# Mutations at the interface of a minibinder with enoyl-CoA hydratase

The starting design was a 65-residue minibinder that laid two helices against an enoyl-CoA hydratase from Bacillaceae. All structures and outcomes described here were computed, not measured.

Target sequence: MFTRKRKLGKTIDQLNVGDVFEQEKKIEDKDILLFLGFTDDSNPIYIQHDYASRTPFKKPIVPHIMLNGFVSSVISMNFPGPGSAILQQNLSFPKPLYHYGTFKLKATITNLEKKEHKVYMAVTGKDEYDETVLEGSLVVSPPYPWKPMTHDSGNFDNF

Starting design: QELSKEEKEEIMKDAIQYFKRMAKTALELMREAKEEGNEEVYQALKRVLERMTRSFEEEIRRLSQ

A model of the two together, with the target as the first chain:
Amino acid sequence: MFTRKRKLGKTIDQLNVGDVFEQEKKIEDKDILLFLGFTDDSNPIYIQHDYASRTPFKKPIVPHIMLNGFVSSVISMNFPGPGSAILQQNLSFPKPLYHYGTFKLKATITNLEKKEHKVYMAVTGKDEYDETVLEGSLVVSPPYPWKPMTHDSGNFDNF
Amino acid sequence: QELSKEEKEEIMKDAIQYFKRMAKTALELMREAKEEGNEEVYQALKRVLERMTRSFEEEIRRLSQ
């Protein structure tokens, strides 16, 4: 028997300071291609070895904003999950991530403001050598509770 | 500052390997889009591949001088 309901992530009352979520993602060529196609971006720092070799990066890099997209995906799909919205973020990119690299993301809840409906998170992203490639903080609005009205359709007032 | 011949050759090898991988992947994604009847995705990927090809050709020309 199948019942389909809107699946939401964790509400603010289901979250705790110190909660942690971790995810790894290997950056594949298809990810980069889809990003460049979606954004209409052909920045030489992403695609030209001769240009990059003359910069402190030395080789073409994974776009920093693409890493931010993975952070956003974790918020909206996993932690807190569907129904979440990023209200603010402050990120830095201390070292580049290179193609074929692994992005190891860790998000930690550092504070909750229940009256303001805000979750505060620290985020770090590391490569396969444990070098920090992304770090910073987020303010997130977690999902609001959903209450179906299935038995209100019959005969009840309330409420 | 000018790159040495050895530096240019190493950079050229990396650029060739990178372009071969990206072109192969783009063609695979284009084939999938065509099989699904998704013409808009196919054309977007084709444009990316065309831009990367032009960029690669220019890069190789510079490295070959």

Binder helix 1 ran from target H49 and S53, past H99 and Y100, to D29, K30 and L33. Helix 2 covered target L36 and I47 and made polar contacts with D40 and the Q48–D50 segment. Each variant was compared with its parent, the best design at that point.

## The surface around target H49 and D29

The first variant combined Y18M and S55G, and predicted affinity increased. Binder M18 gave up the tyrosine's hydrogen bond to the target Y46 backbone but kept target I47, H49 and H99 and reached P60. G55 lost the serine's hydrogen bond to target Q48, while binder R47 gained a salt bridge to target D40. Smaller side chains may have let the helices settle differently. Both mutations were carried forward.

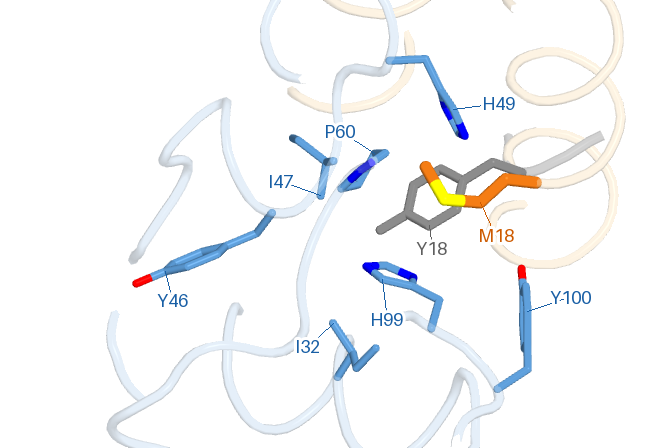
Y18M near target I47, H49, P60 and H99, with the old side chain gray, the new one orange and target residues blue. Here and below, any dashes link polar atoms that lie close in one sampled model; some don't hold up in repeat predictions, and the text doesn't count them.

R21S with M22F was predicted to be harmful. Binder S21 replaced a salt bridge to target D29 with a hydrogen bond and no longer reached Y100, whereas F22 kept the methionine's partners. The shortened residue 21 seemed the likelier cause, and the parent was retained.

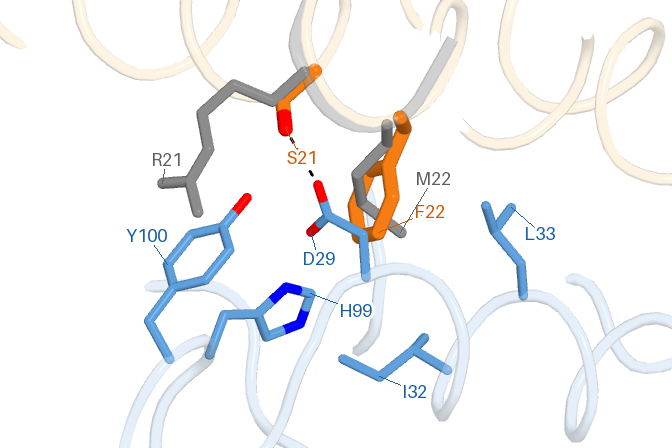
M22F and R21S beside target D29, I32, L33, H99 and Y100.

Predicted affinity decreased with L3V and L63A, which were discarded. Binder residue 3 lost a marginal contact with target S53, and residue 63 no longer rested on target D50. Both smaller side chains probably left this edge less well covered.

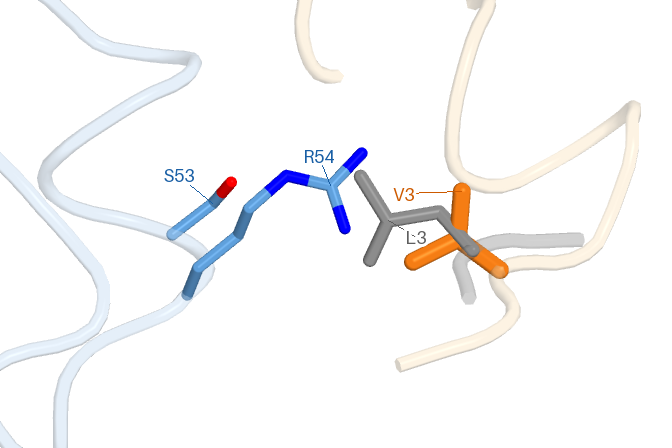
L3V near target S53 and R54.

## Binder helix 2 and the target Q48–D50 segment

Pairing R47E with E59M sharply decreased predicted affinity. In the parent, R47 paired with target D40, and E59 hydrogen-bonded to the backbone of target H49 and D50. The variant could not be placed reliably and was dropped. Glutamate might repel D40, and methionine would be a poor substitute for a carboxylate as a hydrogen-bond acceptor.

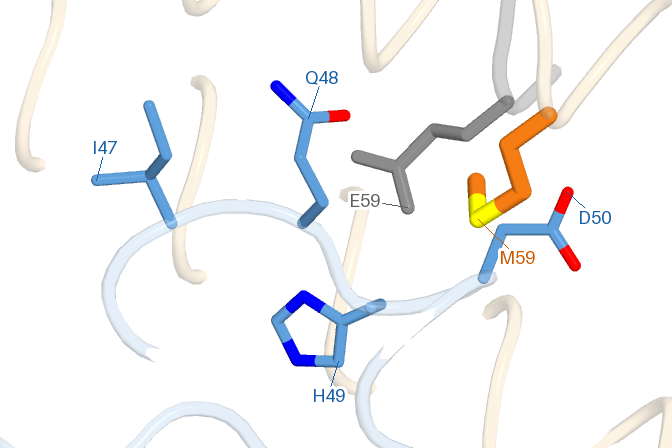
E59M with target I47, Q48, H49 and D50.

A15G and E59L together were predicted to be very harmful, and no dependable binding geometry emerged. Leucine's side chain cannot make the hydrogen bonds of binder E59, while glycine removed the methyl group that had lain against target H49 and may have loosened helix 1. Neither mutation was kept.

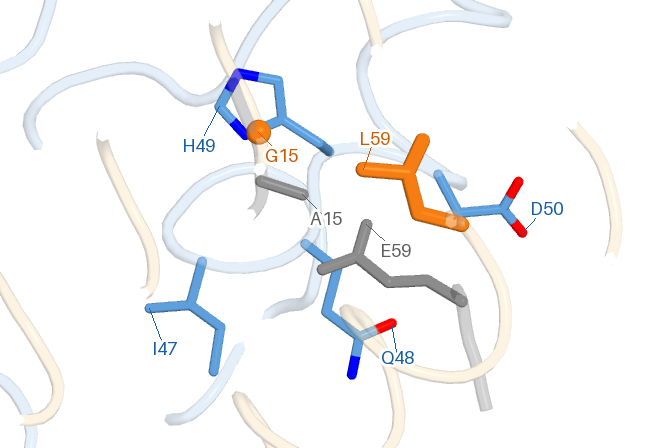
E59L and A15G around target I47, Q48, H49 and D50.

L3A with R21Q left predicted affinity about the same, so the parent stayed. Binder A3 lost a glancing contact with target S53, and Q21 only brushed target D29 and Y100. The arginine's salt bridge to D29 therefore appeared dispensable in this setting.

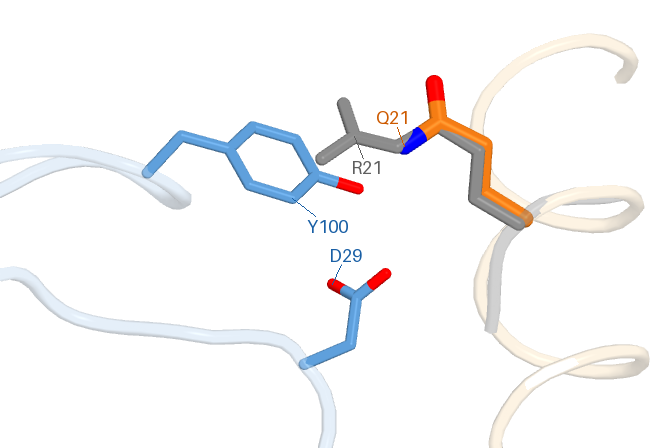
R21Q beside target D29 and Y100.

The variant carrying Q1H and E59D showed decreased predicted affinity and was set aside. Binder residue 1 lost its backbone hydrogen bond to target R54. D59 still bonded to the backbone of target H49 and D50 but shifted its packing from D50 to H49. The shorter acid may have fitted less comfortably, although its effect was not isolated.

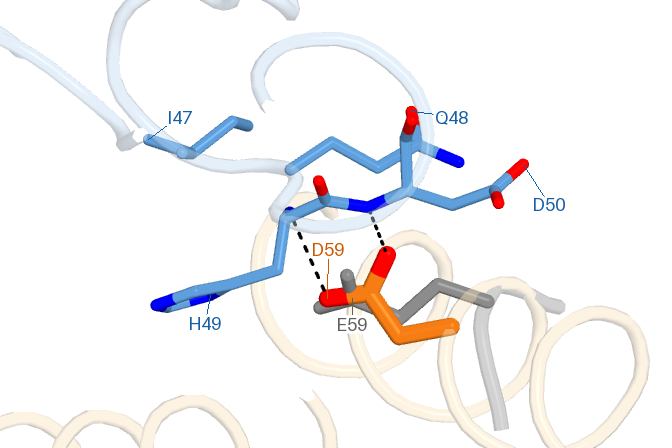
E59D against target I47, Q48, H49 and D50.

## The target D29–G37 helix and the H99 loop

V48G with M52V was predicted to be helpful, and this variant became the parent. Binder G48 gave up the valine's packing against target L36, and residue 52 remained only loosely in contact. Nearby, binder L45 gained contact with target L34, and binder R47 hydrogen-bonded to the backbone of target G37. Removing bulk plausibly let helix 2 approach more closely.

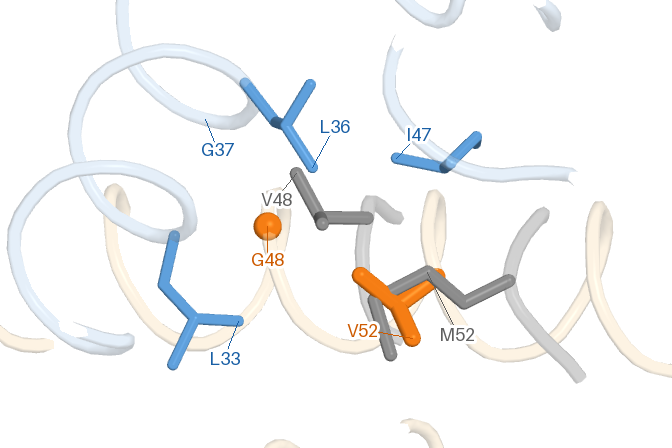
V48G and M52V facing target L33, L36, G37 and I47.

With L3F and M22Y, predicted affinity increased. Binder F3 lay against target D50, S53 and R54, which leucine had only grazed. Y22 kept target D29 and I32, exchanged L33 for H99 and Y100, and hydrogen-bonded to H99. A ring with a polar tip seemed well suited to this partly aromatic, partly polar patch, but either mutation could have supplied the gain. Both were kept.

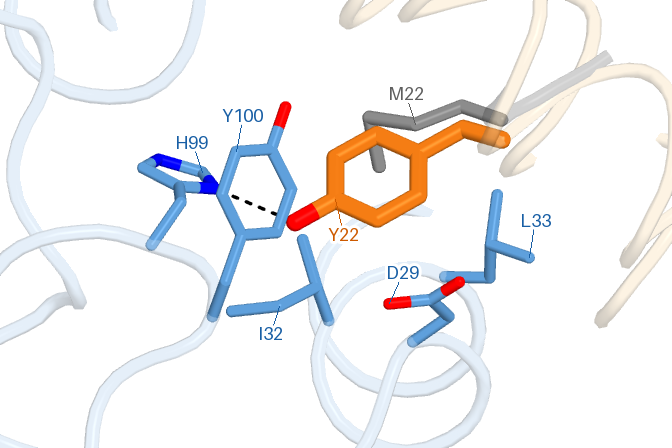
M22Y among target D29, I32, L33, H99 and Y100.

Introducing I11L and Y22L caused a large decrease in predicted affinity. Binder L11 lost target S53, while L22 touched target D29 and L33 but lost I32, Y100 and H99, including the hydrogen bond. Helix 1 had apparently been weakened at two separate points, and the parent was retained.

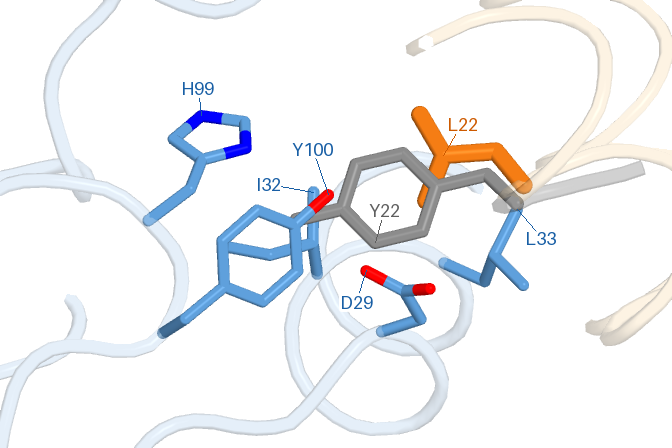
Y22L among target D29, I32, L33, H99 and Y100.

The single mutation L49I was predicted to be harmless but brought no gain and was not adopted. Binder I49 sat more firmly on target L33 than leucine had, yet binder A26 lost its contact with L33 and binder R47 its packing on target G37. These changes may have cancelled out.

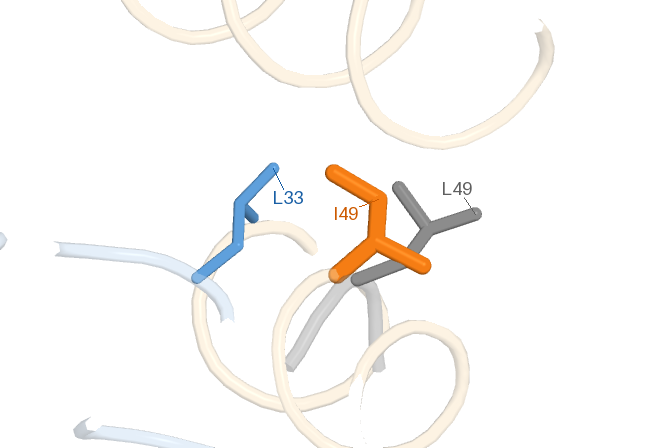
L49I next to target L33.

R21L combined with L45V was predicted to be strongly harmful and was discarded. Binder L21 lost the salt bridge and scarcely reached target D29 or Y100, and V45 largely withdrew from target L34. Binder M18 and Y22 also lost packing against target H99. A hydrocarbon beside an acidic residue and thinner packing on helix 2 could both have contributed.

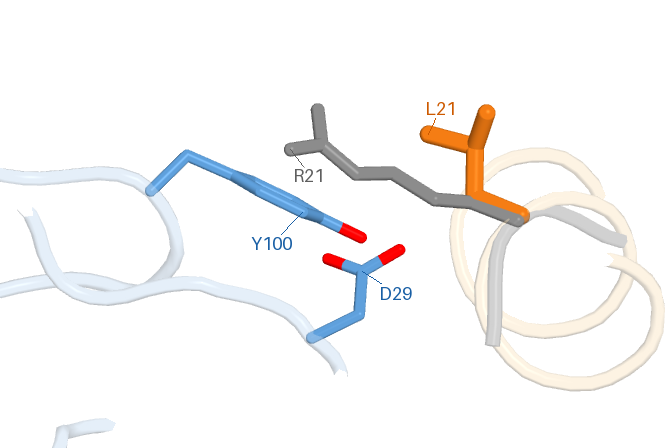
R21L beside target D29 and Y100.

## The target D40 loop and the periphery

R51I alone increased predicted affinity and was carried forward. Binder R51 had made a salt bridge to target D40 and a hydrogen bond to the L36 backbone. Isoleucine lost both but still lay against target L36, D40 and S42. A compact hydrophobic group may have covered this surface without the cost of desolvating and ordering an arginine.

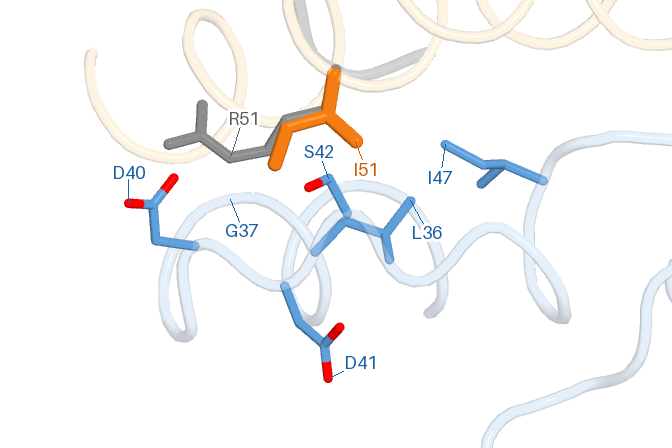
R51I with target L36, G37, D40 and S42.

Predicted affinity was essentially unchanged by Q1H and Q43N, and the parent stayed. Binder residue 1 kept its hydrogen bond to target R54, which used the binder backbone and so needed no particular side chain. Binder residue 43 made no lasting contact in either form.

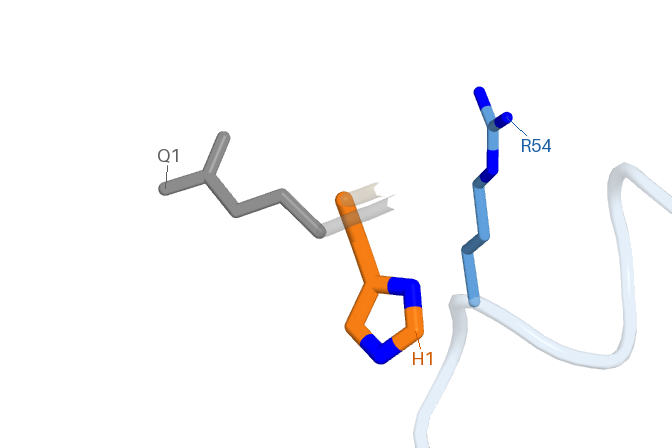
Q1H near target R54.

E28K with V41I was predicted to be harmless, with no advantage over the parent. Neither binder position engaged the target steadily before or after, which probably explained why even a charge reversal was tolerated. The pair was not adopted.

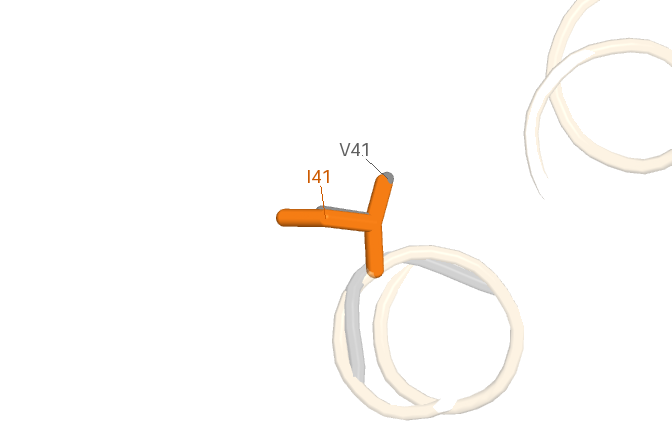
V41I on the binder, with no target residue near enough to be drawn.

## Binder helix 1 against target D29 and Y100

R21S together with R54Q decreased predicted affinity and was dropped. Binder S21 hydrogen-bonded to target D29 but lost the salt bridge and the packing on D29 and Y100, and binder Y22 also slipped off Y100. Binder residue 54 had no steady contact either way, which pointed to serine's short reach as the more likely problem.

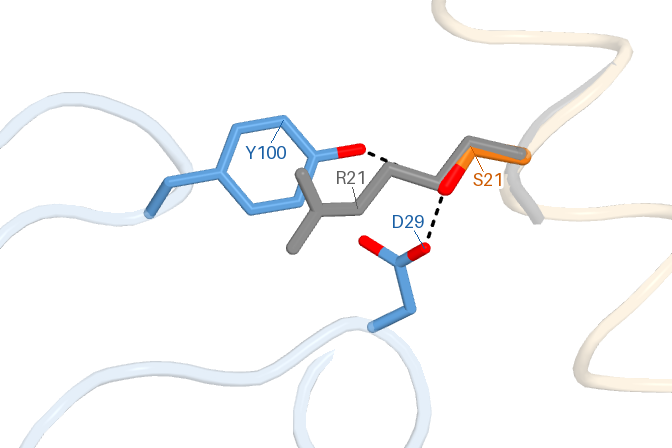
R21S beside target D29 and Y100.

The combination of A15S and Y22L was predicted to be harmful and was not kept. Binder S15 turned a packing contact with target H49 into a hydrogen bond. L22 picked up target L33 but lost I32, H99 and Y100, a loss that the new bond apparently did not offset.

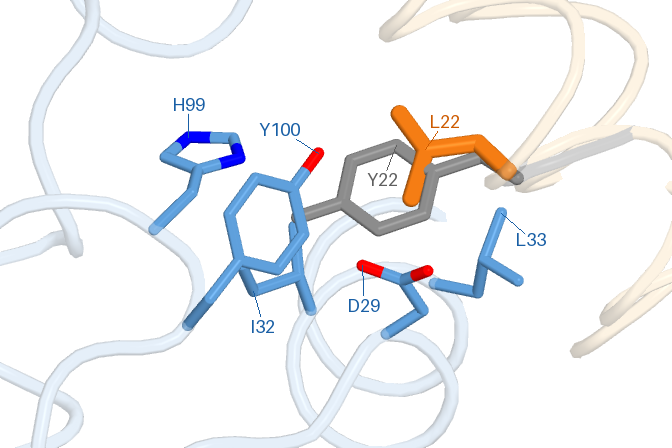
Y22L with target D29, I32, L33, H99 and Y100.

## The resulting interface

The best design was the variant that introduced R51I. It carried L3F, Y18M, M22Y, V48G, R51I, M52V and S55G, its interface was modelled with confidence, and its predicted affinity was far above that of the start.

Final design: QEFSKEEKEEIMKDAIQMFKRYAKTALELMREAKEEGNEEVYQALKRGLEIVTRGFEEEIRRLSQ

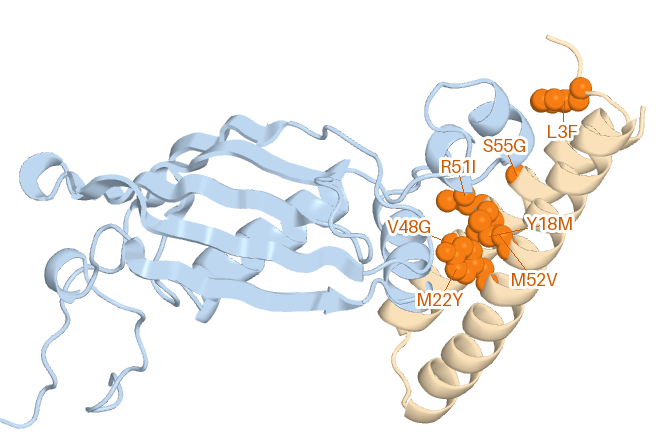
The whole final complex, with the target pale blue, the binder pale orange and side chains that differ from the start as orange spheres.

On binder helix 1, the predictions favored hydrophobic I11, A15 and M18 around target H49, and a tyrosine at position 22 to reach target H99 and Y100. Binder position 21, beside target D29, appeared to need a long polar side chain, either arginine or glutamine. Near the binder's N terminus, an aromatic F3 covered target D50, S53 and R54.

On helix 2, they favored small residues at 48, 52 and 55, leucines at 45 and 63, isoleucine at 51 against target L36 and the D40 loop, and glutamate at 59 to bond with the backbone of target H49 and D50. Only the gain at binder position 51 was isolated, so the other preferences were inferred from paired mutations. The predictions argued against serine or leucine at binder position 21, leucine at 22, an acid at 47, and a hydrophobic or shortened side chain at 59.